Side-chain changes in a minibinder against a peptidase M15C domain

The target is Peptidase M15C domain-containing protein.

Target sequence: MSFRTAYGNAWSENGWRMCNRDECEIVDGPHMDTAPLRSGAPAIILGDFVRRYDREVAPVISEVWGWSALNAVGDSNHLSGTAVDINAPQWAWGVRTMPATLVDRIEALVAEYEGAVFWGRWWDRPDEMHFQIGWPESDPRLDRIVAKITNPTPAYNPRTDPYVRTGFLQLIPPSRWPQ

Starting binder sequence: MTEAELEELHAEFSRRFQDAPTPEALRAEVERAGAQVPGLDEDDFHDLLQAVFPAWQRHRAGEELDF

All structures and binding effects described here are computational predictions, not experimental measurements.

Trial 1. The change is D to Y at position 43, in the binder's third helix, where the aspartate lies against target R21 and holds it through a salt bridge and a backbone hydrogen bond. Owing to this change, the complex is predicted to weaken. The variant has no reliable modelled pose, but the likely cost is the charge pair, which a bulky, neutral tyrosine cannot supply. The starting design remains the reference, the best design so far.

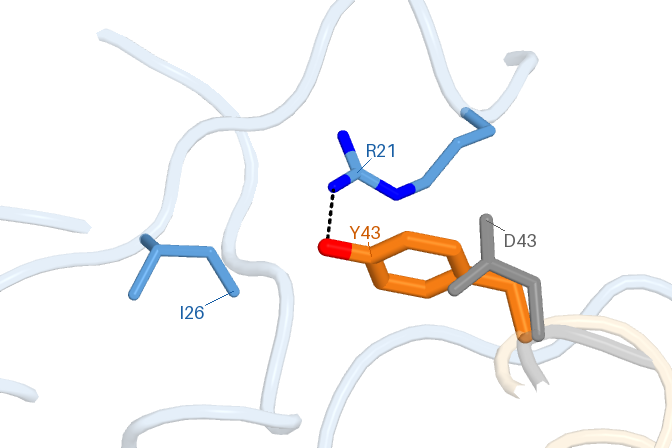
D to Y at position 43, with the old side chain in gray, the new one in orange, and target R21 and I26 in blue. Only one of the repeated predictions is pictured each time, with dashes for its possible hydrogen bonds; the description keeps to bonds found in a majority of the models.

Trial 2. The change is R to N at position 27, in the second helix, where the arginine forms a salt bridge with target E63. Should it be adopted, the target is expected to be held more weakly. The contacts of N27 cannot be assigned with confidence. Asparagine is uncharged and much shorter than arginine, so it probably leaves the target carboxylate without this partner.

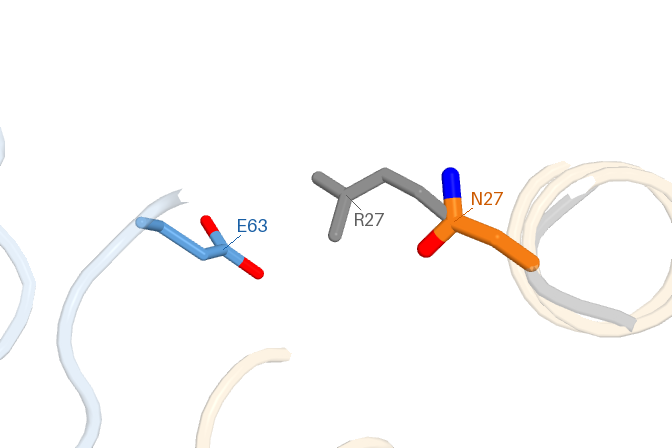
R to N at position 27, with the variant laid onto the reference pose and target E63 shown.

Trial 3. The change is D to E at position 47, in the third helix. The aspartate pairs with the charge of target R21, hydrogen-bonds to target S68, and rests against S68 and A69. With glutamate in place, predicted binding is weaker than for the reference, and the binder's placement becomes uncertain. Since the charge is conserved, the likely problem is geometry: an extra methylene may carry the carboxylate past the point where it can serve both R21 and S68.

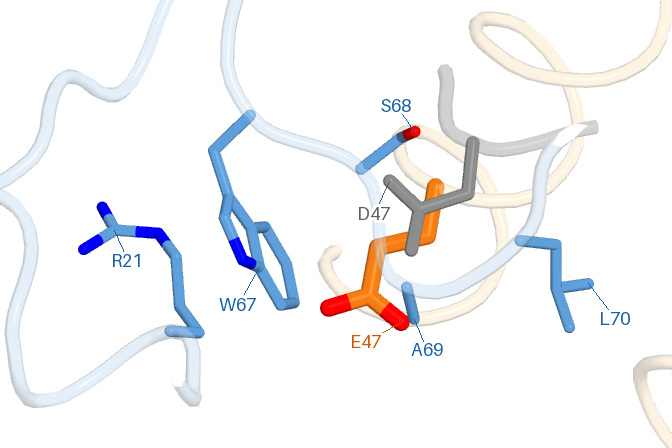
D to E at position 47, with target R21, S68 and A69.

Trial 4. The change is F to I at position 53, where the ring projects from the third helix to meet target W65 and P89. Its effect on binding is evaluated, and the computed verdict is unfavorable. No dependable arrangement of the complex emerges. Tryptophan and proline both associate well with aromatic faces, and a smaller, branched aliphatic group presumably covers them less well.

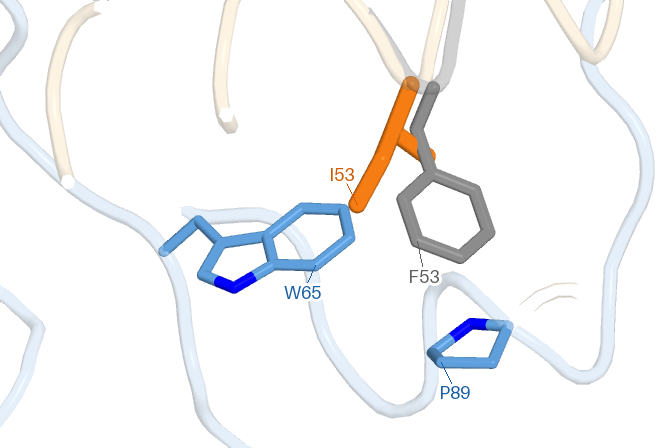
F to I at position 53, with target W65 and P89.

Trial 5. The change is E to D at position 63 of the binder, a loop residue that forms a salt bridge with target R125. Once it is introduced, the design is predicted to bind neither more tightly nor more weakly. The shorter D63 only grazes R125, and binder Q57 loses its contact with target W93. The bridge may contribute little, as is common for ion pairs on flexible loops. The change is not carried forward.

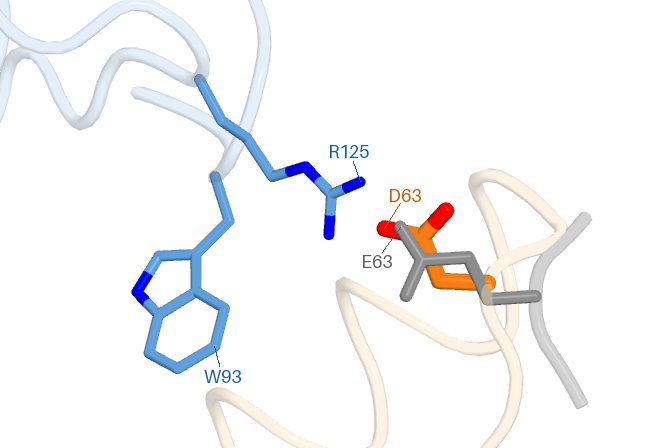
E to D at binder position 63, with target W93 and R125.

Trial 6. The change is P to G at position 23, in the second helix, where the proline sits against target P89. The binder with glycine is expected to bind less avidly than the reference. Its position on the target is poorly defined. Glycine gives up both the ring's nonpolar surface and its restraint on the backbone, and either loss could matter.

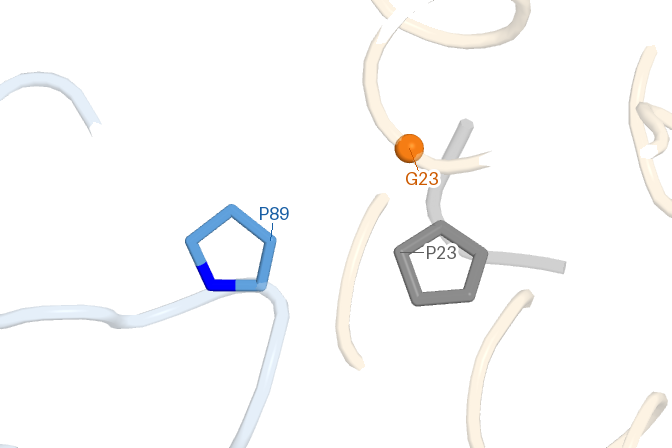
P to G at position 23, with target P89.

Trial 7. The change is Q to H at position 50, in the third helix. The glutamine lies along target W65 and S68 and hydrogen-bonds to the backbone of target G66. Owing to the histidine, the modelled complex weakens, and no trustworthy set of contacts is obtained. A backbone partner offers little freedom of position, and the shorter, stiffer histidine probably cannot reach it as the glutamine amide does.

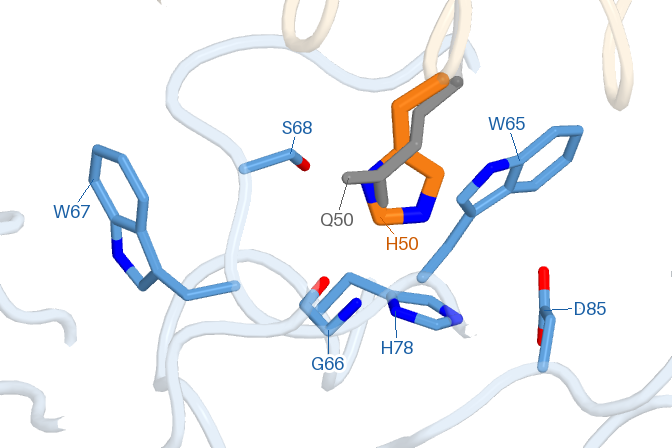
Q to H at position 50, with target W65, G66, S68 and H78.

Trial 8. The change is P to L at position 23, again replacing the ring that meets target P89. Should leucine be adopted, the predicted hold on the target will be weaker. How this variant would sit is unresolved. Since both glycine and a larger hydrophobic residue fall short, the position seems to depend on proline's compact shape or rigidity more than on nonpolar bulk.

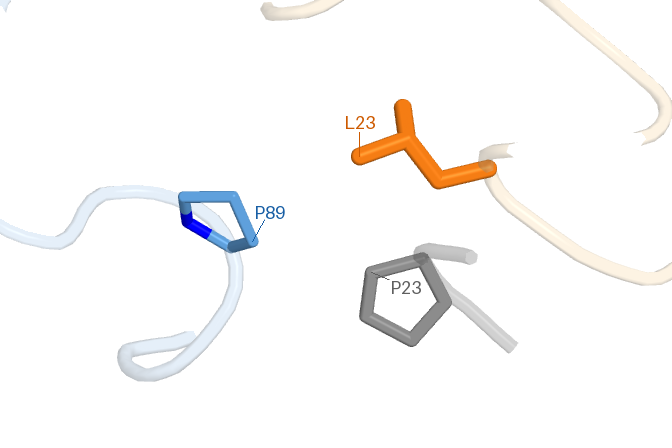
P to L at position 23, with target P89.

Trial 9. The change is Q to R at position 50, replacing the glutamine that touches target W65 and S68 and bonds to the G66 backbone. With arginine in place, computed binding is weaker than for the reference. The new contacts are too uncertain to describe. Arginine, like histidine, can donate hydrogen bonds, so the two results suggest that the site also requires the size and geometry of a neutral amide.

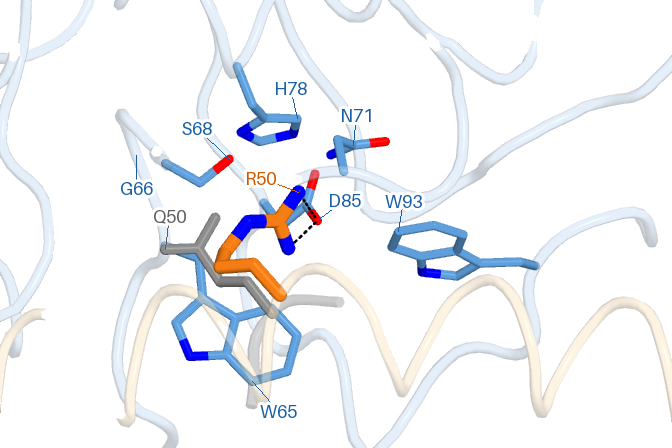
Q to R at position 50, with target W65, G66, S68, H78 and D85.

Trial 10. The change is E to Q at position 7, in the first helix, where the glutamate hydrogen-bonds to target Y7 and leans on both Y7 and target L70. On evaluation, the predicted effect on binding is favorable. Binder Q7 keeps both packing contacts but lacks the hydrogen bond. Elsewhere, binder D47 gains a backbone hydrogen bond to target S68, and binder L48 comes against L70. Removing a charge beside a hydrophobic residue may let the helices settle more closely around it. This variant becomes the reference.

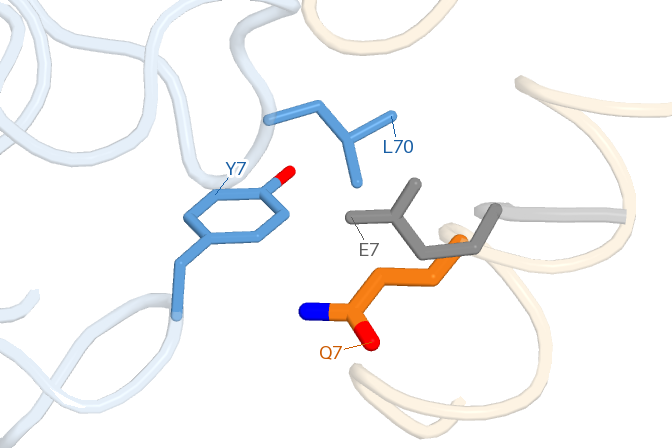
E to Q at binder position 7, with target Y7 and L70.

Trial 11. The change is E to P at position 3, near the start of the first helix, where the glutamate forms a salt bridge with target R4. Once proline is introduced, the design becomes a weaker binder in the prediction, with no well-determined pose. Loss of the negative charge facing R4 is the simplest explanation, although proline may also alter the first turn of the helix.

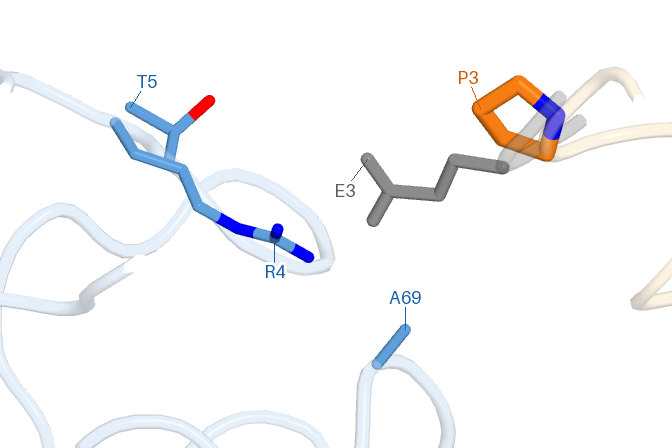
E to P at position 3, with target R4, T5 and A69.

Trial 12. The change is F to L at position 53, whose ring contacts target W65, P89 and W93 in the current reference. The binder with leucine is predicted to bind far less avidly than the reference and cannot be placed reliably. Leucine and isoleucine branch differently, yet neither replaces phenylalanine, which points to a need for the broad, flat ring.

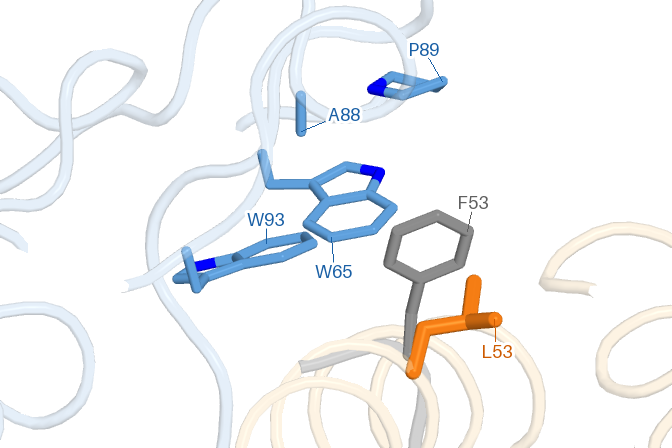
F to L at position 53, with target W65, A88, P89 and W93.

Trial 13. The change is A to G at position 51, in the third helix, where the methyl group touches target L70. Owing to this change, the complex is predicted to weaken greatly. The model offers no firm picture of the altered interface. Glycine probably leaves a gap beside L70, and it may also loosen the helix that carries most of the binding residues.

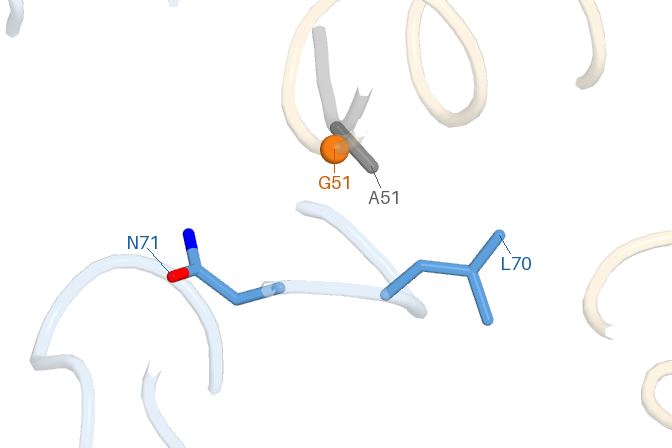
A to G at position 51, with target L70 and N71.

Trial 14. The change is P to E at position 54, within the third helix, where the proline rests on target W93. Should it be adopted, the target is expected to be held far more tightly. Binder E54 hydrogen-bonds to target N71, although it also approaches the like charge of target D85. Binder A61 gains a backbone hydrogen bond to target R125, binder R58 no longer sits near that arginine's positive charge, and binder Q50 loses a hydrogen bond to target H78. The benefit may come from the new bonds, from relieving the helix of an internal proline, or from both. This variant, which retains Q7, becomes the reference.

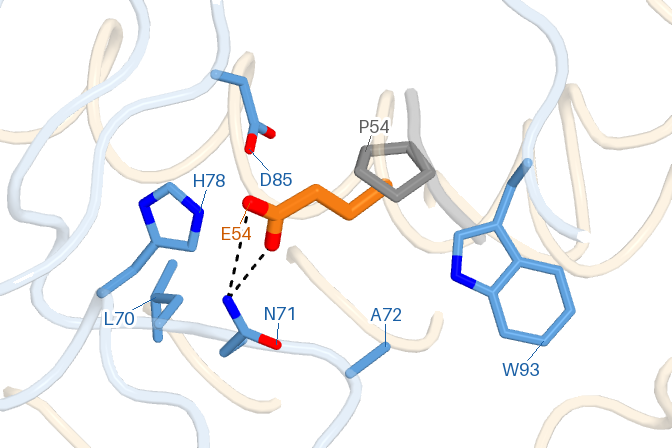
P to E at position 54, with target N71, H78, D85 and W93.

Trial 15. The change is E to K at position 3, replacing the glutamate that pairs with target R4. With lysine in place, modelled binding is weaker than for the reference. The salt bridge is gone, and K3 makes only a glancing contact with target N20. Together with the proline result, this suggests that the position contributes through its negative charge.

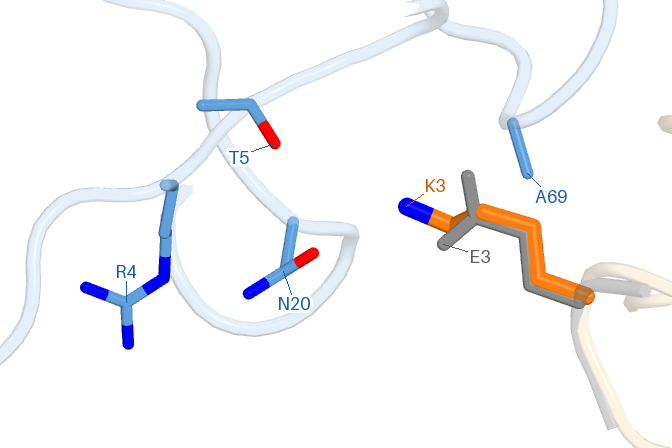
E to K at position 3, with target R4 and N20.

The best design is that of trial 14, which combines E to Q at position 7 with P to E at position 54. It is predicted to bind far better than the starting design, and its interface is modelled with confidence.

Final binder sequence: MTEAELQELHAEFSRRFQDAPTPEALRAEVERAGAQVPGLDEDDFHDLLQAVFEAWQRHRAGEELDF

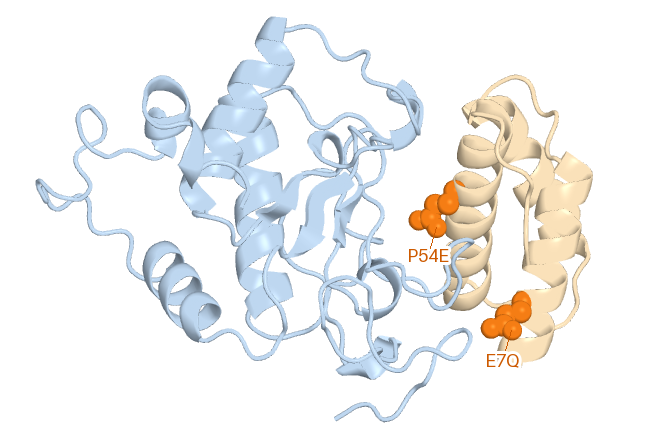
The whole final complex, with the target in pale blue, the binder in pale orange, and the side chains that differ from the start as orange spheres.

The predictions favor a binder whose third helix fits closely against the target stretch from W65 to N71. On that helix they prefer aspartate at 47 for target R21 and S68, glutamine at 50 for the G66 backbone, alanine at 51 for L70, and phenylalanine at 53 for W65 and P89. Glutamate at 54, which reaches target N71, is strongly preferred to proline. On the other helices, neutral glutamine at 7 suits target Y7 and L70, and proline at 23 suits target P89.

Around this core, the predictions favor complementary charges: binder E3 with target R4, binder D43 with target R21, and binder R27 with target E63. The loop's salt bridge to target R125 appears dispensable. They disfavor giving up any of those three charge pairs, lengthening the acid at 47, placing histidine or arginine at 50, and placing glycine or leucine at 23. Aliphatic replacements for the ring at 53 are also disfavored, and leucine there and glycine at 51 bring the largest predicted losses.